Nanobody variants against a CIAO1 homolog

The target is the cytosolic iron-sulfur protein assembly protein CIAO1 homolog from Pentapetalae.

Target sequence: MENSDCEAQFAEGNIELKELQTLEGHTDRVWSVAWKPGSAAAPPTLSSCSGDKTIRIWQMNPSTGLFHCKEVLDETHTRTVRSCAWSPNGEFLATASFDATTAIWKQVGDEYEVVTTLEVLCY

Starting nanobody, numbered sequentially along the chain: QLQLVESGGGLVQAGGSLRLSCTASGSALLMGWFRQGPGKEREFVAVIIVREGSTYYVDSVKGRFTISRDNAKNTLYLQMNSLKSEDTAVYYCAAWVLRAWKLYQYWGKGTRVTVSS

All structures and binding outcomes here are computed predictions, and none has been tested by experiment.

Does mutating the binder's Gln105 to His make predicted binding tighter, looser or the same? About the same. Both residues form a backbone hydrogen bond with target Glu19, which needs no particular side chain. Histidine also rests against target Gly65, to no evident benefit. The starting design remains the reference, the best design so far and the base for the next variant.

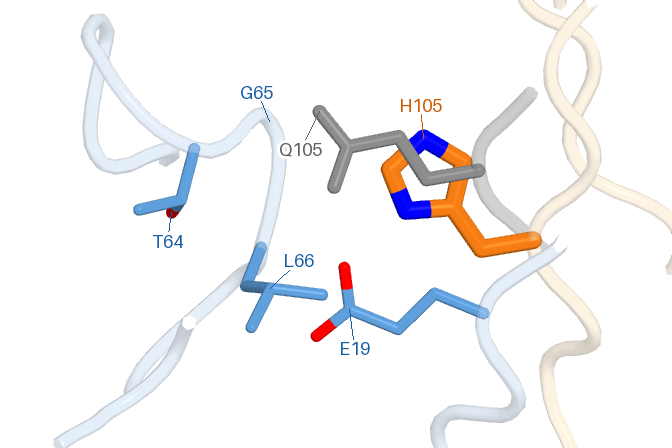
Gln105 to His, with the old side chain in gray, the new one in orange, and target Glu19, Thr64, Gly65 and Leu66 in blue. In every panel, a dashed line is a polar contact in that particular model; some don't hold up in repeat predictions, and the text doesn't count them.

If only improvements are worth keeping, does Lys102 to Arg with Leu103 to Tyr qualify? It doesn't; predicted binding goes down. In the reference, Lys102 lies against target Leu20, while Leu103 bonds to the backbone of target Gln21 and touches Phe67. The variant cannot be placed reliably on the target, so its contacts offer no explanation.

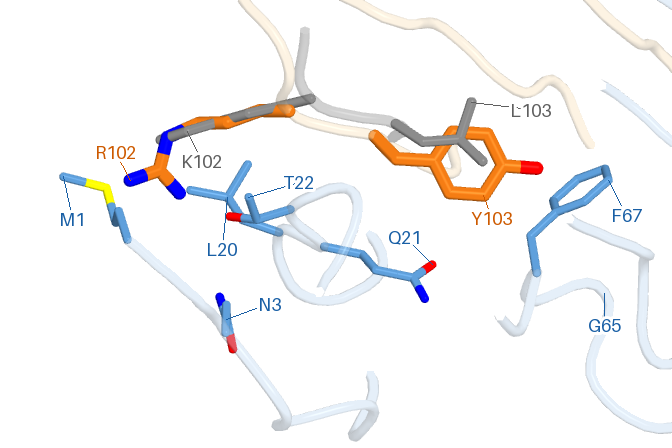
Lys102 to Arg and Leu103 to Tyr, near target Leu20, Gln21, Thr22 and Phe67.

Would you expect Tyr56 to Ser with Trp96 to Leu to loosen the binder's hold? Yes, the modelled hold loosens. Tyr56 covers the target loop from Ala40 to Pro44, and Trp96 meets target Met60, Gly65 and Phe67, hydrogen bonding to the Gly65 backbone. Shrinking both aromatics probably removes useful packing, although the variant's position is too uncertain to confirm it.

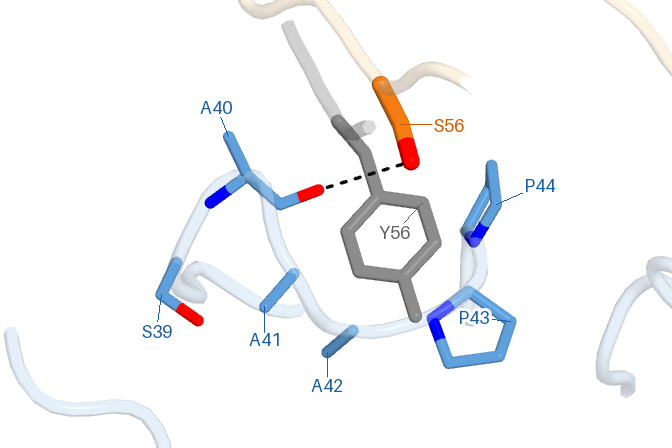
Tyr56 to Ser beside the target loop from Ser39 to Pro44.

True or false: Leu30 to Thr with Glu52 to Tyr strengthens binding? False; predicted binding is essentially unchanged. Glu52 only grazes target Trp35 and Pro37, whereas tyrosine lies along Trp35, Lys36 and Pro37 and bonds to the Trp35 backbone. Thr30 keeps leucine's contact with target Trp35 but loses Pro44 and Phe67. A gain and a loss may be cancelling.

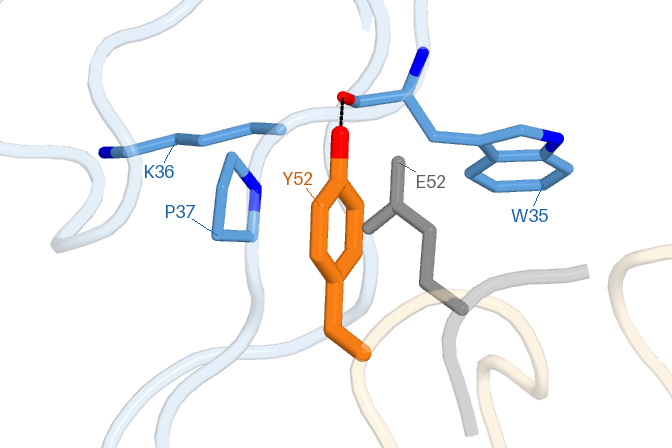
Glu52 to Tyr beside target Trp35, Lys36 and Pro37.

What is the verdict on Trp101 to Ile with Gln105 to Leu: tighter, looser or the same? Tighter, by prediction. Trp101 leans on target Val30, while isoleucine makes a backbone hydrogen bond with target Leu23 and touches His26 and Asp28. Leu105 keeps the backbone bond to target Glu19 and adds packing against Glu19 and Gly65. Extending the backbone pairing may help, but neither mutation can be credited alone. Both enter the reference.

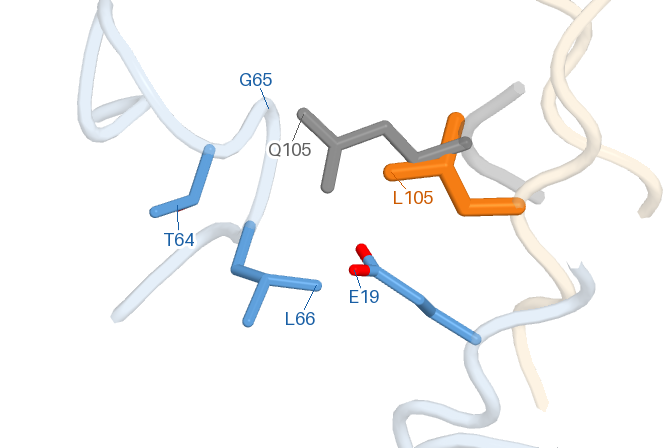
Gln105 to Leu with target Glu19, Thr64, Gly65 and Leu66.

Does Leu30 to Phe with Val47 to Tyr qualify as an improvement? It doesn't; computed binding falls. Phe30 reaches the same target residues as leucine, Trp35 and Phe67, and position 47 trades target Trp35 for Pro44. The binder's Arg42, Phe44 and Ile49 lose contacts, suggesting that the added bulk disturbs the surrounding fit.

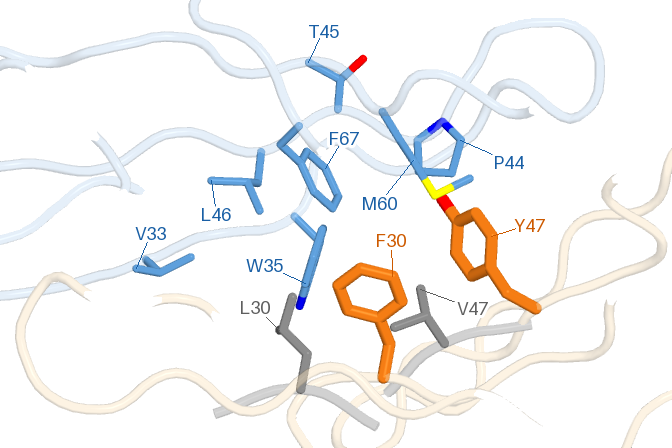
Leu30 to Phe and Val47 to Tyr among target Trp35, Pro44 and Phe67.

Should Leu103 to Ile loosen the hold? No, it tightens it in the model. Either side chain touches target Leu23 and Phe67, and the backbone bond to Gln21 persists. The binder shifts, however: its Leu30 and Val47 reach target Pro44, and its Ser54 bonds to the backbone of target Gly38, while some other contacts lapse. Branching closer to the backbone may favor this seating. Ile103 is carried forward.

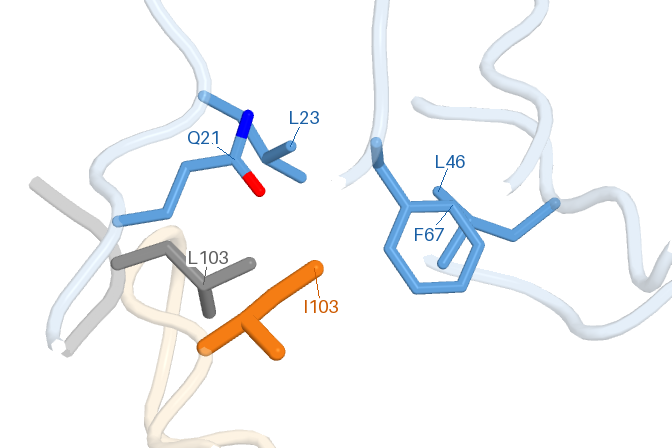
Leu103 to Ile with target Gln21, Leu23, Leu46 and Phe67.

Is it true that Ile101 to Met with Leu105 to Arg strengthens binding? No; the prediction hardly moves. Methionine keeps the backbone bond to target Leu23 and the contact with Val30, giving up Thr22 while reaching Ser48 and Trp58. Arginine adds a salt bridge to target Glu19 and a hydrogen bond to the Thr64 backbone. The cost of ordering long, flexible side chains may offset these additions.

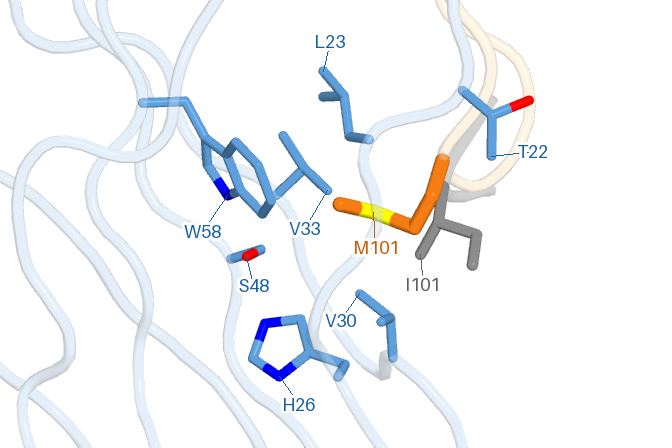
Ile101 to Met among target Thr22, Leu23, Val30, Ser48 and Trp58.

Is binding tighter, looser or the same with Tyr56 to Phe? Looser, the model predicts. Removing the hydroxyl leaves the ring on target Ala41, Ala42 and Pro43 but ends its contact with Ala40. Tyrosine shows no hydrogen bond to the target here, so its advantage may lie in covering more of the loop. Tyr56 stays.

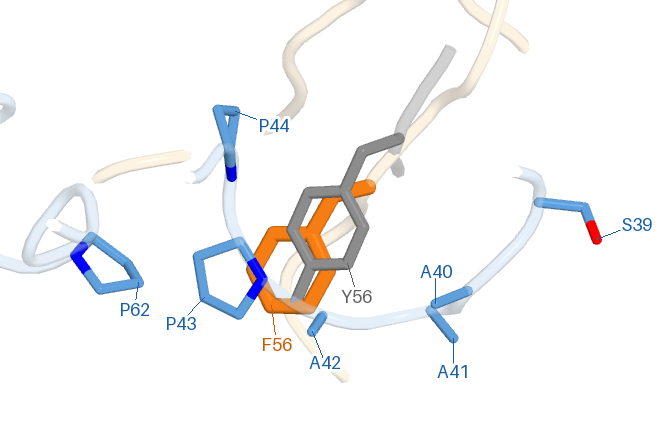
Tyr56 to Phe beside target Ala40, Ala41, Ala42 and Pro43.

On a budget reserved for better binders, does Glu52 to His with Ile101 to Thr make the cut? It doesn't; expected binding drops. Glu52 touches only target Pro37, and histidine adds packing on Trp35 and a bond to its backbone. Thr101 retains the bond to target Leu23 and the Val30 contact but loses Thr22. A smaller, more polar residue may suit position 101 poorly, though histidine could also be responsible.

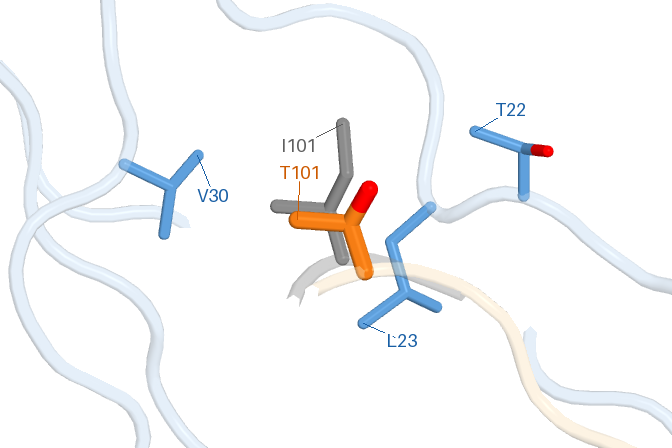
Ile101 to Thr with target Thr22, Leu23 and Val30.

Would Ile103 to Phe with Leu105 to Lys loosen the binder's grip? Yes, the predicted grip is far weaker. Both backbone bonds survive. Phe103 adds target Leu46 to Leu23 and Phe67, while Lys105 leaves target Gly65, forms a salt bridge with Glu19 and bonds to the Thr64 backbone. These contacts do not explain so large a drop. Since arginine made similar polar links harmlessly, crowding by the ring is plausible but unproven.

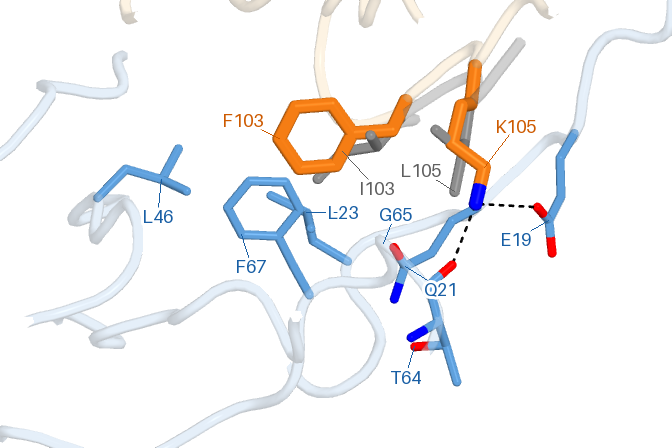
Ile103 to Phe and Leu105 to Lys with target Glu19, Leu23, Leu46, Thr64 and Phe67.

True or false: Leu29 to Asp with Glu52 to Phe strengthens binding? True, predicted binding improves greatly. Asp29 stays against target Trp35, as leucine did, and adds a hydrogen bond to it. Phe52 spreads across target Trp35, Lys36 and Pro37, where glutamate met only Pro37. The binder's Leu98 also gains contact with target Trp35. A carboxylate suits the indole NH and an aromatic ring suits proline, so either mutation or both could be responsible. Both join the reference.

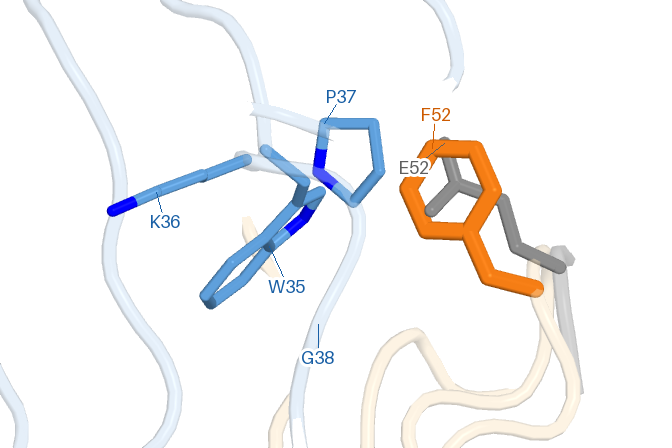
Glu52 to Phe beside target Trp35, Lys36, Pro37 and Gly38.

Tighter, looser or the same for Leu105 to Ile? About the same, as computed. Isoleucine preserves the backbone bond to target Glu19 but drops leucine's packing on Glu19 and Gly65. That packing therefore seems to matter little in this design. The reference keeps leucine.

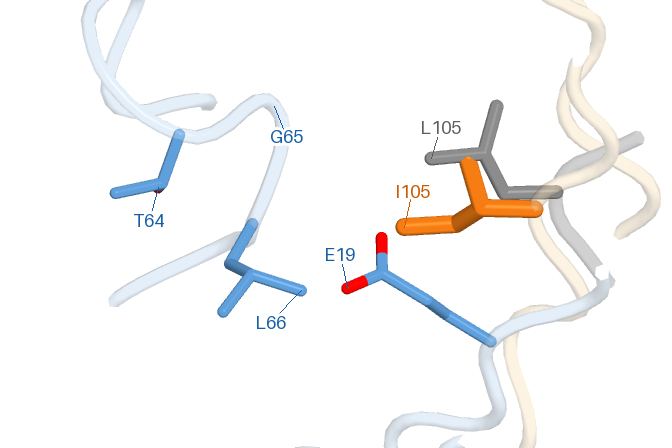
Leu105 to Ile near target Glu19, Thr64 and Gly65.

Does Leu30 to Tyr with Leu105 to Phe earn a place by improving binding? It doesn't; predicted binding falls sharply. Tyr30 touches target Trp35, Pro44 and Phe67, just as leucine does, and Phe105 stays on target Glu19 but leaves Gly65. Nearby, the binder's Asp29 loses its hydrogen bond to target Trp35, and its Phe52 loses target Lys36. Giving up Gly65 was harmless with Ile105, so crowding at position 30 is a reasonable suspect, though not isolated.

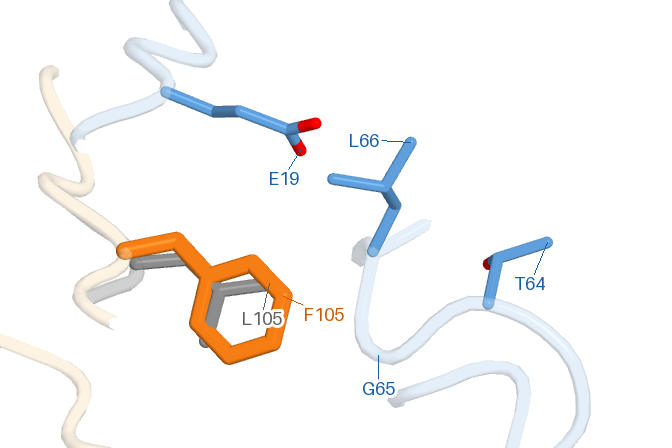
Leu105 to Phe near target Glu19, Gly65 and Leu66.

Would you expect Arg99 to Glu with Leu105 to Arg to loosen the hold? No, the modelled hold is about the same. Position 99 makes no lasting contact with either charge. Arg105 retains leucine's contacts and again adds a salt bridge to target Glu19 and a bond to the Thr64 backbone. These may only repay the cost of drawing charged groups out of water. Neither mutation is kept.

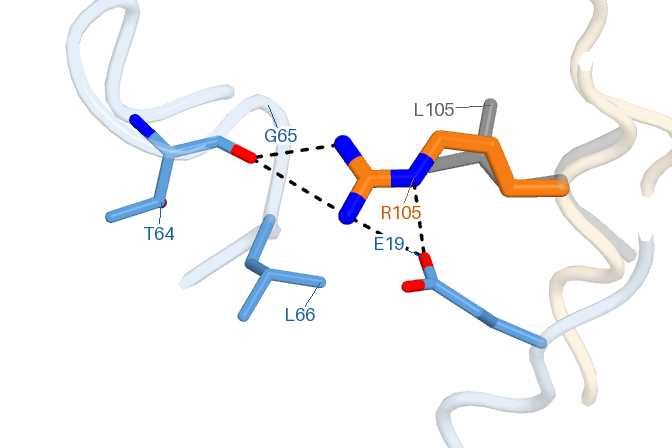
Leu105 to Arg with target Glu19, Thr64 and Gly65.

Is it true that Leu30 to Tyr with Tyr56 to Trp strengthens binding? No; computed binding gets much weaker. Trp56 bonds to the backbones of target Ala40 and Ala42 and extends to Pro44 and Pro62, leaving Ala41. Tyr30 loses target Phe67, while target Trp35 loses its hydrogen bond with the binder's Asp29 and its contact with the binder's Phe52. That bond breaks in both Tyr30 variants, pointing toward position 30 without clearing Trp56.

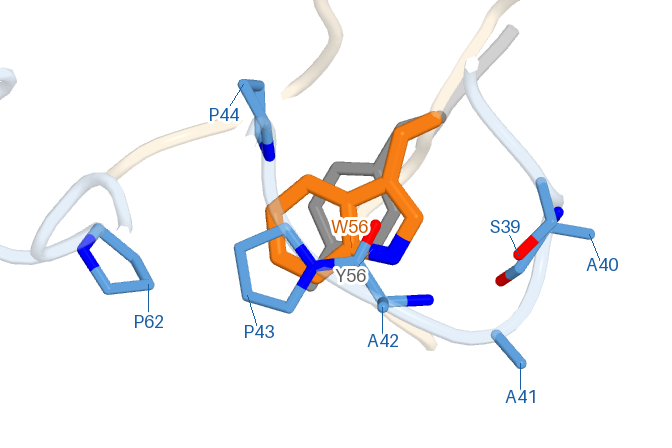
Tyr56 to Trp beside target Ala40, Ala42, Pro43, Pro44 and Pro62.

What is the verdict on Ile103 to Val: tighter, looser or the same? Much the same in the prediction. Valine maintains the backbone bond to target Gln21 and the packing on Leu23 and Phe67, although the binder's Leu30 slips off target Phe67. Valine shares isoleucine's branching at the beta carbon, which generally suits extended strands and may explain the tolerance. Ile103 stays.

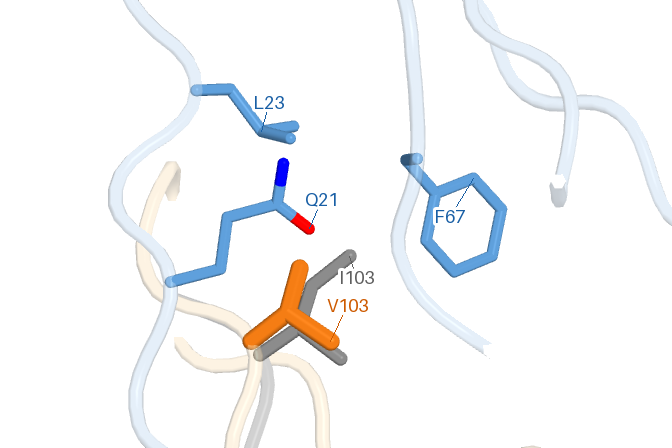
Ile103 to Val with target Gln21, Leu23 and Phe67.

The best design overall carries Leu29 to Asp, Glu52 to Phe, Trp101 to Ile, Leu103 to Ile and Gln105 to Leu. Its interface is modelled with confidence, and its predicted binding is far better than that of the starting design.

Its sequence: QLQLVESGGGLVQAGGSLRLSCTASGSADLMGWFRQGPGKEREFVAVIIVRFGSTYYVDSVKGRFTISRDNAKNTLYLQMNSLKSEDTAVYYCAAWVLRAIKIYLYWGKGTRVTVSS

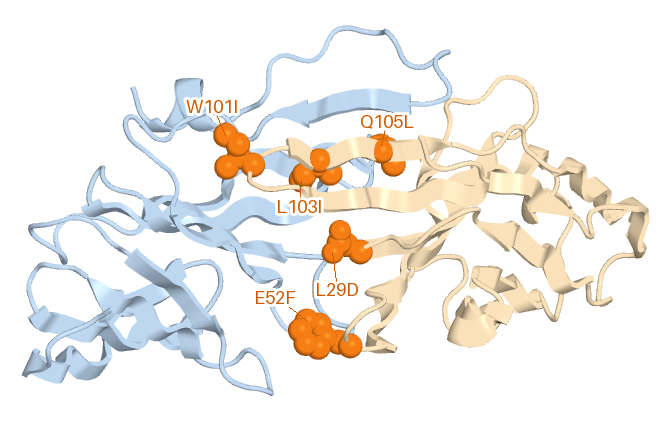
The final complex, with the target in pale blue, the binder in pale orange and the side chains that differ from the start as orange spheres.

The predictions favor a binder that pairs its backbone with the target's, with binder positions 101, 103, 105 and 107 bonding to target Leu23, Gln21, Glu19 and Leu17 respectively. Position 103 does best with isoleucine or valine, and 101 with isoleucine or, in a paired mutation, methionine. Position 105 accepts leucine, isoleucine or arginine, and a salt bridge there brings no evident gain.

Around target Trp35 and Pro37, they favor the binder's Asp29 and Phe52 together, with leucine at 30. The target's alanine and proline loop is best served by tyrosine at binder position 56, where even phenylalanine falls short. The binder's Trp96, against target Met60 and Gly65, looks worth keeping, though it is never changed alone.

What the predictions discourage is an aromatic ring at binder position 30 or 103. Every such variant fares worse, albeit always alongside a second mutation, so moderately sized aliphatic side chains are the safer choice at both.